Researcher: The target is a gammaproteobacterial protein with a YchJ-like middle NTF2-like domain.

Target sequence: MTDSPCPCGSAKPLDQCCGLYLSGKTYPKTAESLMRSRYSAYVLGNLPYLRLTWHPDTRPELDMDDLNTQWTRLEIVRSKQGLKRSVVEFRAWFQDGDMERALHEISLFKLYKKRWVYVEPLAEWP

Starting minibinder: MKRQITFRIRIEPDPEDPDYVRVTVYEEDNEGNTRTFTFRVPKKEKKNFRELAYSKAKRRIEELQQ

The predicted pose of the binder on its target:
């Protein structure tokens, strides 16, 4: 099970990619790796990981109904890694009946208690 | 060619009511057609705006197909 391809599209096995973060063996060191692990958490229905990696000021009340989307692939457009603030632009594709849809977002990430967390979408690339 | 729709969201304070957030959804298909719609959410509900935006976009398509 853990040797399956990582959902994030890195071409690595899950247990050698996002699985390291999802299991808690280590924490993502960059916003991009955090984004990839959060995408994998959505694919795998890992609600605790999504809550853990969301800034508490912006974290929604999540339940399993928020994880119904059938994500099919992740496309990282670009990223900018800062010391305390980082940004990742991505498209996350999902199947909606016979149609394919993508969430296109420029996501803000911040260092919170020495770990990267997701904060909110930005309107434009900084 | 299979239809693909990309959406992104903008979140801002609601200009008419400080207890709400205004969410604007911008959709574009792979032929360049665009659609924009806006909804408001009480700040206290702590909703997942991404999931809510998708749900509202999906509902509108279903309504048009009926």
């Amino acid at each position: 099970m853990t040797d399956s391809p990582c959902p994030c599209g890195s071409a690595k096995p899950l247990d050698q990619c996002c699985g390291l973060y999802l299991s808690g063996k280590t924490y993502p060191k960059t916003a991009e790796s955090l984004m990839r692990s959060r995408y994998s958490a959505y694919v795998l229905g890992n609600l605790p990981y999504l809550r853990l990696t969301w800034h508490p000021d912006t974290r929604p009340e999540l339940d399993m109904d928020d994880l119904n989307t059938q994500w099919t692939r992740l496309e990282i457009v670009r990223s900018k890694q800062g010391l305390k603030r980082s940004v990742v632009e991505f498209r996350a594709w999902f199947q909606d009946g016979d149609m394919e849809r993508a969430l296109h977002e420029i996501s803000l990430f911040k260092l919170y208690k020495k770990r990267w967390v997701y904060v909110e979408p930005l309107a434009e690339w900084p | 060619m299979k239809r693909q729709i990309t959406f992104r969201i903008r979140i801002e304070p609601d200009p008419e009511d400080p207890d709400y957030v205004r969410v604007t959804v911008y959709e574009e298909d792979n032929e360049g057609n665009t659609r924009t719609f806006t909804f408001r959410v009480p700040k206290k509900e702590k909703k997942n705006f991404r999931e809510l935006a998708y749900s509202k976009a999906k509902r509108r398509i279903e309504e048009l197909q009926q």

Where does the binder sit?

Modeller: Its first strand pairs with the target strand running from Glu100 to His104, while its helix and the preceding loop reach across Phe94, Leu103 and Tyr118 toward Glu61 and Thr69. All structures and outcomes here are computed, not measured. Each design is compared with the best so far, the reference.

Researcher: What does K58I do in the binder's helix?

Modeller: Lys58 forms a salt bridge with the target's Asp96. Predicted binding is improved, and this becomes the reference. Ile58 rests against the target's Phe94 and Arg101, so nonpolar contact here seems worth more than the charge pair.

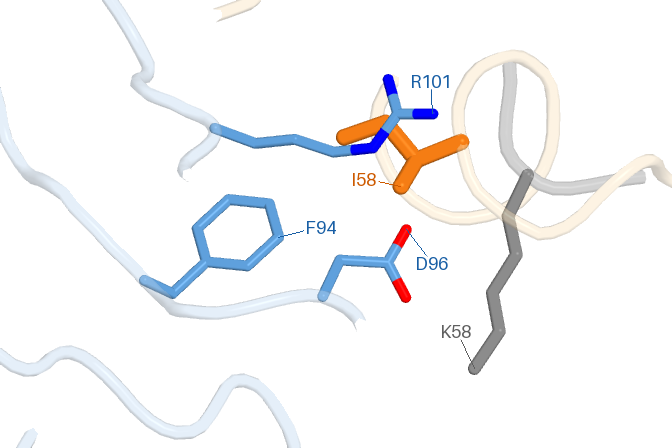
K58I beside target Phe94, Asp96 and Arg101, with the old side chain gray, the new one orange and target residues blue. Each close-up shows one of several predicted models, with close polar atoms joined by dashes; a bond that most other predictions lack is treated as absent in the text.

Researcher: And K47H+Y54I?

Modeller: The binder's loop residue Lys47 grazes target Pro60, and helix residue Tyr54 lies on Phe94. The pair is predicted to be beneficial and is kept. His47 stays peripheral, while Ile54 touches the target's Thr69, Trp71 and Phe94, though Ile58 loses its Phe94 contact. A branched aliphatic side chain may fit this patch better, but the mutations aren't separated.

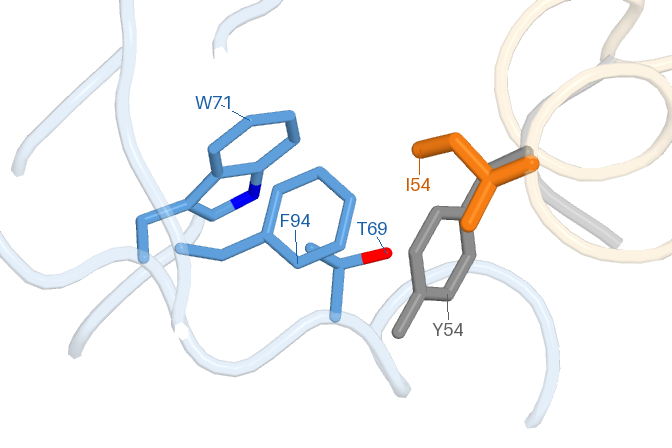
Y54I with target Thr69, Trp71 and Phe94.

Researcher: What about I5V+T6I+I61H?

Modeller: In the binder's strand, Ile5 touches target Met99 and Arg101, and Thr6 touches His104. Ile61, in the helix, has no steady partner. This design ranks higher and becomes the reference. Val5 loses Arg101 but keeps the backbone pairing, Ile6 adds target Trp93, and His61 reaches Met99. Either added contact could contribute.

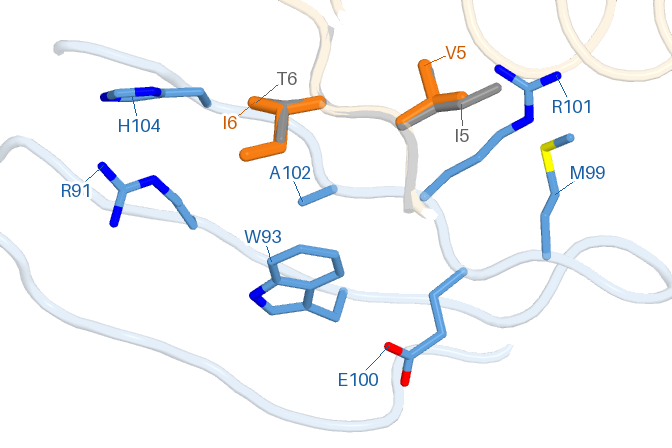
I5V+T6I near target Trp93, Met99, Arg101 and His104.

Researcher: How does R3K+H61R fare?

Modeller: Both old residues touch target Met99, and Arg3 also makes a backbone hydrogen bond with Glu100. By the model, the design is more likely to bind, so both mutations carry forward. Lys3 keeps the same contacts, while Arg61 adds a salt bridge to target Asp96. That plausibly helps, despite the target's positive Arg101 nearby.

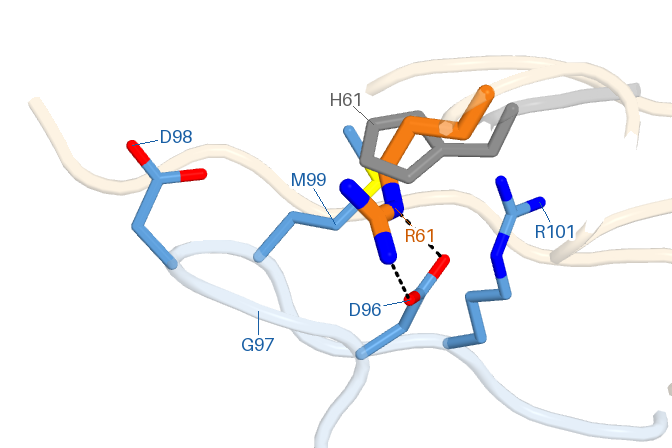
H61R with target Asp96, Met99 and Arg101.

Researcher: What happens with E51L?

Modeller: Glu51, in the binder's helix, touches target Asp66 and hydrogen-bonds to Thr69's side chain and backbone. The mutation is predicted to be harmful and is dropped. Leu51 contacts the target's Tyr42 and Asp66, but its hydrocarbon side chain cannot replace those bonds, which probably explains the loss.

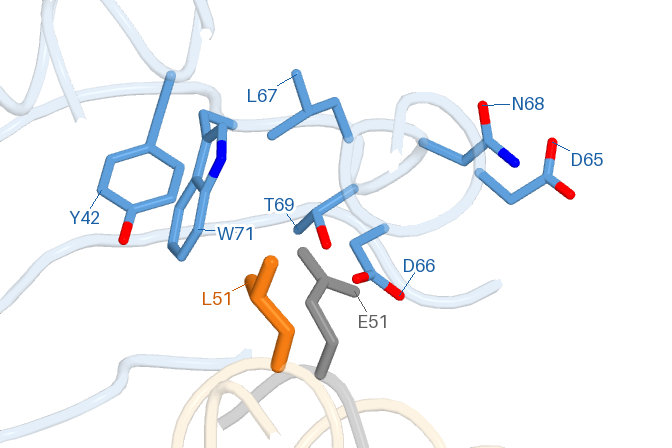
E51L among target Tyr42, Asp66 and Thr69.

Researcher: And I54T?

Modeller: Ile54 sits against the target's Thr69, Trp71 and Phe94. Predicted binding is reduced, so isoleucine stays. Thr54 keeps Thr69 and Phe94 but misses Trp71. Being smaller and more polar, it likely covers this aromatic patch less well.

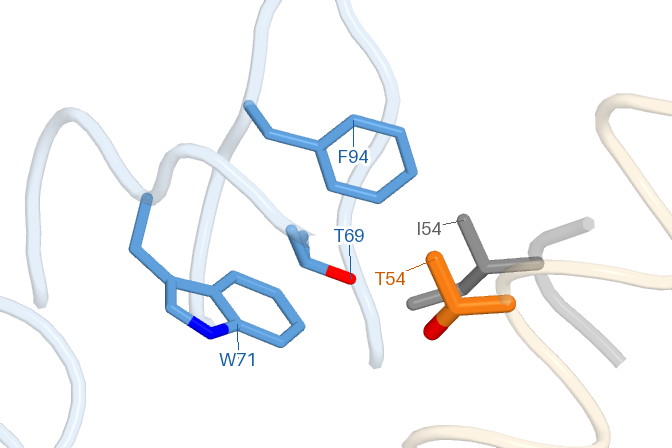
I54T against target Thr69, Trp71 and Phe94.

Researcher: What of E16Y+N48Y+E51F?

Modeller: Binder Glu16 has no steady target contact, loop residue Asn48 touches target Asp66, and Glu51 bonds to Thr69. The design ranks far lower and is discarded. Tyr16 remains unengaged and Tyr48 keeps Asp66. Phe51 settles among nonpolar target residues including Tyr42, Trp71 and Phe90, but the binder shifts and its Lys46 loses a backbone bond to target Glu61. The new packing apparently cannot compensate.

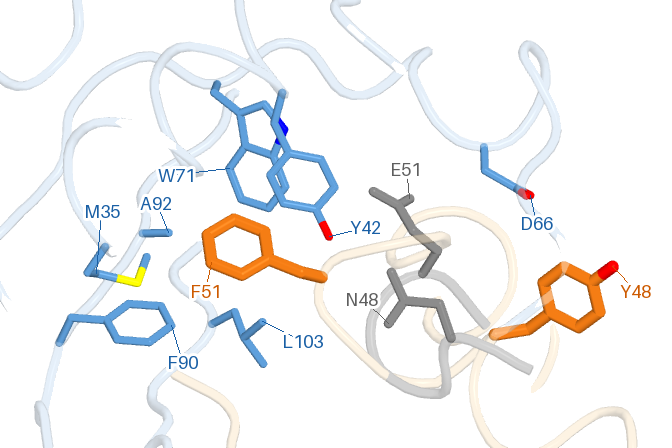
E51F+N48Y near target Tyr42, Asp66, Trp71 and Phe90, with the old binder laid onto the new pose.

Researcher: And N48Y+E51F+R61H?

Modeller: Asn48 and Glu51 have those same partners, and Arg61 pairs with target Asp96. This design is much less likely to bind, by the model, and the reference stands. Phe51 enters the same cluster, the binder shifts again, and neither Tyr48 nor His61 holds a steady contact. The shared N48Y+E51F pair probably disturbs the docking.

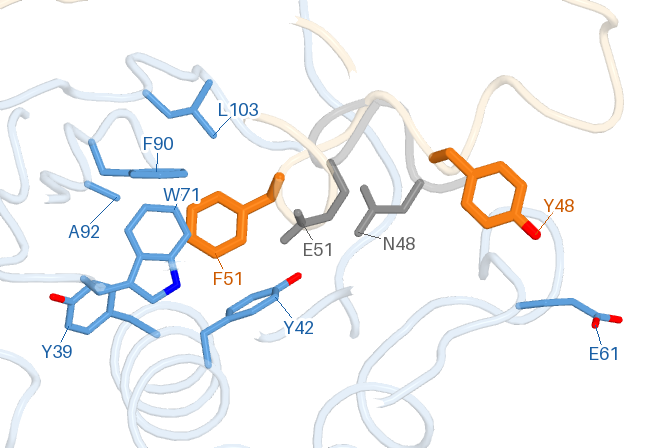
E51F+N48Y near target Tyr42, Trp71 and Phe90, with the old binder overlaid on the new pose.

Researcher: What does E51P do?

Modeller: It replaces the glutamate bonded to target Thr69. The mutation is predicted to be deleterious and is not kept. Pro51 touches target Leu103 instead. As with leucine, the Thr69 bonds vanish, and proline may also strain the helix.

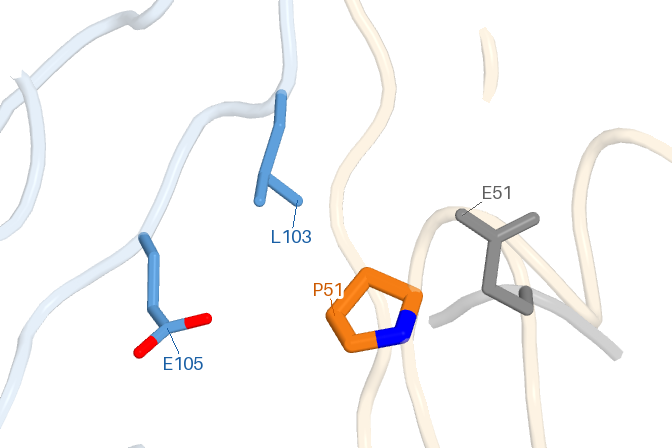
E51P near target Leu103 and Glu105, with the old binder superimposed on the new pose.

Researcher: How about N48Y+A57V?

Modeller: Asn48 touches target Asp66, while Ala57, in the helix, only brushes Arg101. The design ranks lower and is set aside. Yet Tyr48 hydrogen-bonds to target Tyr42 and adds Trp54 and Leu62, and Val57 leans on Arg101. These contacts don't explain the result.

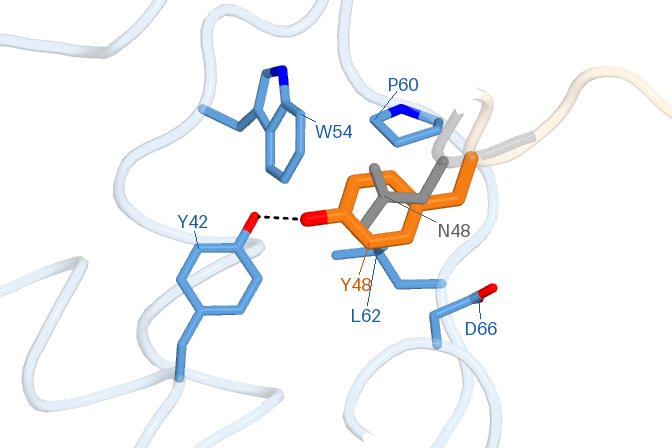
N48Y with target Tyr42, Trp54, Leu62 and Asp66.

Researcher: And N48Y+R61H?

Modeller: Asn48 lies by target Asp66, and Arg61 contacts Asp96 and Met99. Predicted binding is reduced, leaving the reference in place. Tyr48 bonds to the backbone of target Glu61, while binder Lys46 loses its bond there. His61 keeps Met99 but lacks the salt bridge, as expected of a shorter, mostly neutral side chain. Either loss could matter.

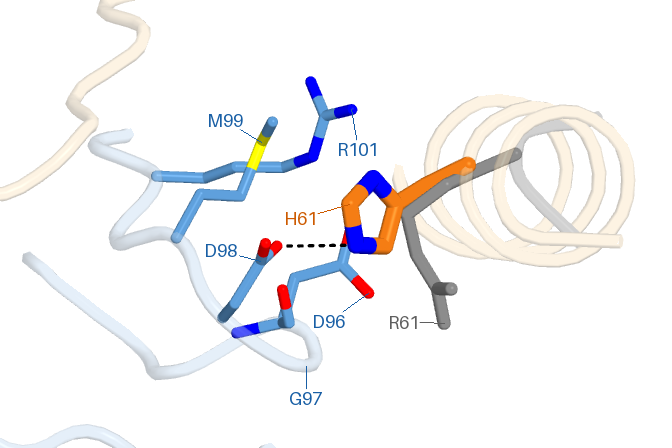
R61H beside target Asp96, Met99 and Arg101.

Researcher: What about I9F+N48Y+R50K?

Modeller: Strand residue Ile9 touches target Leu103, and Asn48 touches Asp66. Arg50, in the helix, lies along the target's Leu103 and Tyr118, hydrogen-bonding to Tyr118 and pairing with Glu105. The combination is predicted to be very harmful and is dropped. Phe9 keeps Leu103, Tyr48 gains contacts, and Lys50 retains both polar interactions, losing only the packing against Tyr118. Arginine's flat end may suit that ring, but this hardly explains so large a drop.

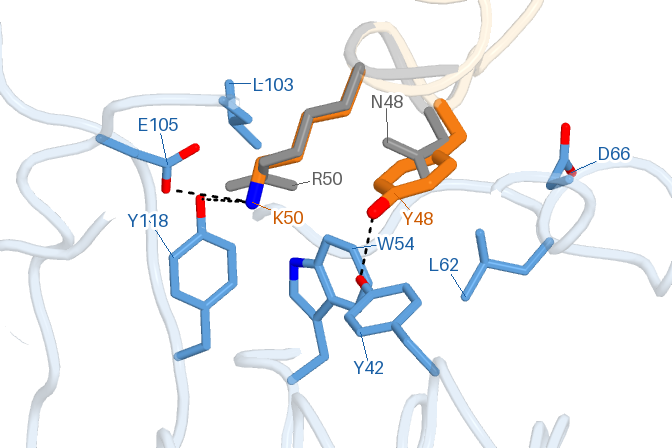
R50K+N48Y near target Tyr42, Asp66, Leu103, Glu105 and Tyr118.

Researcher: How does K46Q+E51G+I54L compare?

Modeller: Lys46 holds the target's Pro60 and Glu61, Glu51 bonds to Thr69, and Ile54 covers Thr69, Trp71 and Phe94. The design ranks lower and is not adopted. The binder shifts: Gln46 disengages, Gly51's backbone bonds to target Glu105 and Tyr118, and Leu54 trades Thr69 for Leu103. Binder Arg50 loses its bonds to Glu105 and Tyr118, so several anchors seem to give way together.

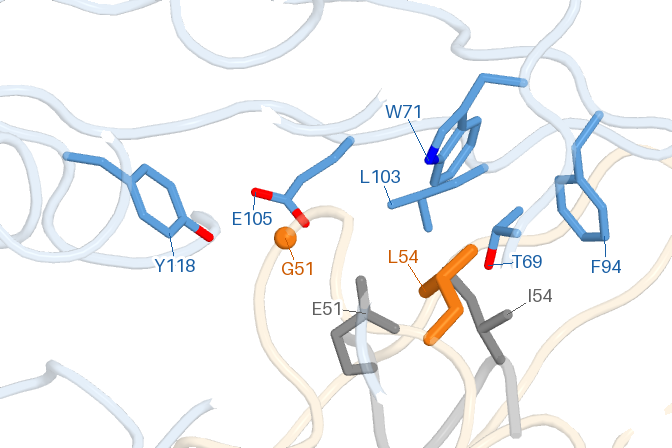
E51G+I54L near target Thr69, Trp71, Glu105 and Tyr118, with the old binder laid onto the new pose.

Researcher: And F7S+K46W+E51R?

Modeller: Phe7, in the binder's strand, nestles against the target's Phe94, Ala102 and Leu103. Lys46 holds Glu61, and Glu51 holds Thr69. Predicted binding is greatly reduced, so none is kept. In a shifted pose, Ser7 retains only the backbone pairing, Trp46 has no steady partner, and Arg51 scarcely reaches Thr69. All three losses may contribute.

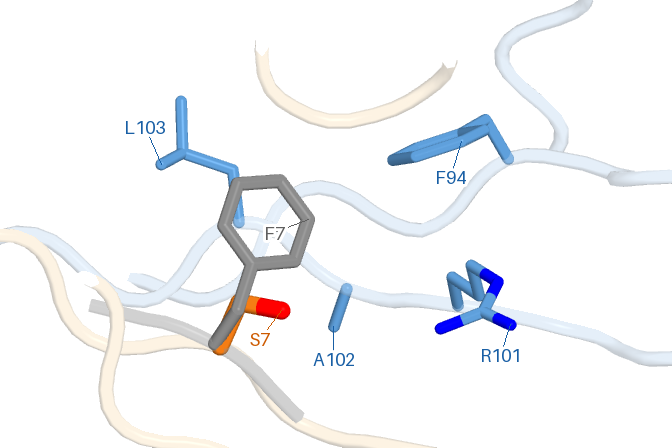
F7S with target Phe94, Ala102 and Leu103.

Researcher: What happens with V5L+F7Y?

Modeller: Val5 makes backbone bonds with target Glu100 and Ala102, and Phe7 occupies the patch by Leu103. The pair is predicted to be deleterious and is discarded. Both new side chains touch target Arg101, Tyr7 leaves Leu103, and binder residues 3 and 5 lose their backbone bonds to Glu100. The extra bulk may loosen the strand pairing.

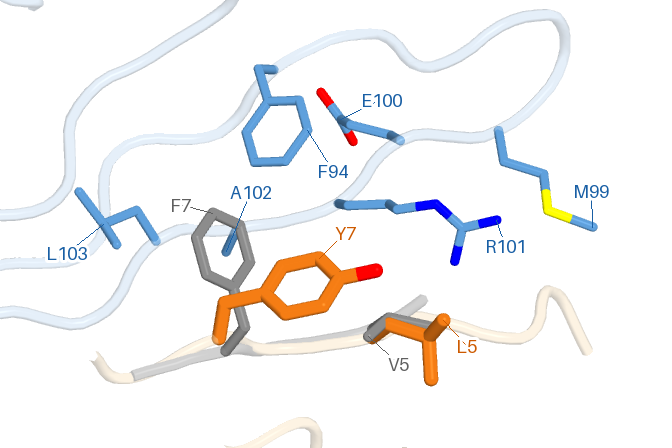
F7Y+V5L near target Phe94, Glu100, Arg101 and Leu103.

Researcher: And F7Y+N48K+I58K?

Modeller: Phe7 touches target Phe94 and Leu103, Asn48 touches Asp66, and Ile58 just skims Phe94 and Asp96. By the model, this design is less likely to bind, and it is dropped. Lys48 gains a salt bridge to Asp66, and Lys58 touches Asp96 without forming one. Tyr7 hydrogen-bonds to Arg101 and leaves Phe94 and Leu103. Its hydroxyl may suit this nonpolar patch poorly, though F7Y never appears alone.

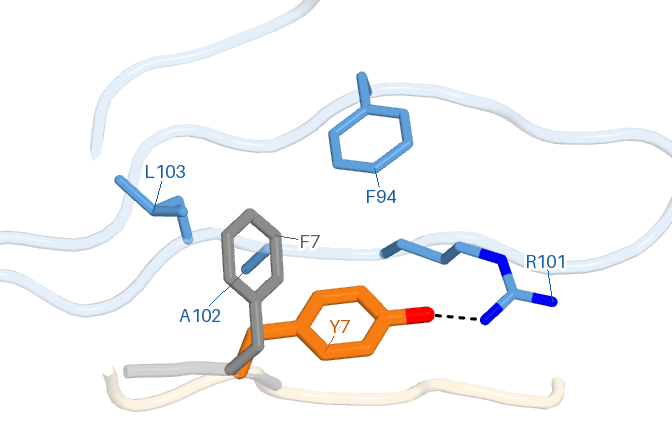
F7Y beside target Phe94, Arg101 and Leu103.

Researcher: Which design is best overall?

Modeller: The one carrying R3K+I5V+T6I+K47H+Y54I+K58I+I61R. It ranks far higher than the start, and its predicted interface is confident.

Final sequence: MKKQVIFRIRIEPDPEDPDYVRVTVYEEDNEGNTRTFTFRVPKKEKHNFRELAISKAIRRREELQQ

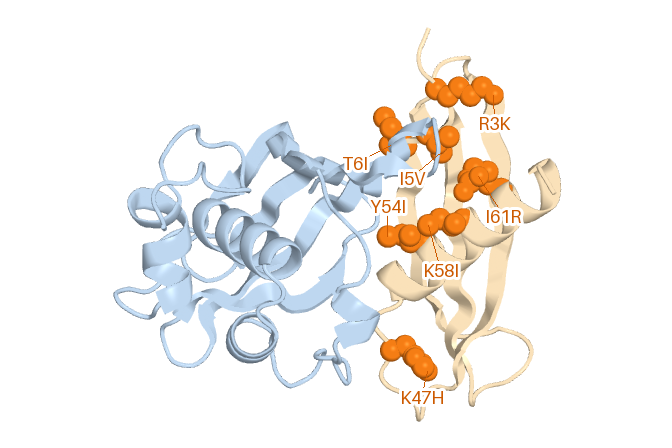
The whole final complex, target pale blue and binder pale orange, with side chains that differ from the start as orange spheres.

Researcher: So what does this target want from a binder?

Modeller: The predictions favor a strand whose residues 3, 5 and 7 pair with the target's backbone at Glu100, Ala102 and His104, with Ile6 against Trp93 and Phe7 against Phe94 and Leu103. In the binder's helix, they favor isoleucine over threonine at 54, reaching target Trp71, and isoleucine over lysine at 58.

Polar anchors complete the favored interface: binder Lys46's backbone to target Glu61, Arg50 to Glu105 and Tyr118, Glu51 to Thr69, and Arg61 to Asp96. Of these, only Glu51 is varied alone.

The predictions argue against replacing Glu51 or shrinking Ile54. Designs with tyrosine at 48, or tyrosine or serine at 7, also rank lower, though always alongside other mutations. Extra contacts are a poor guide here, especially when they come with a shifted binder and lost anchors.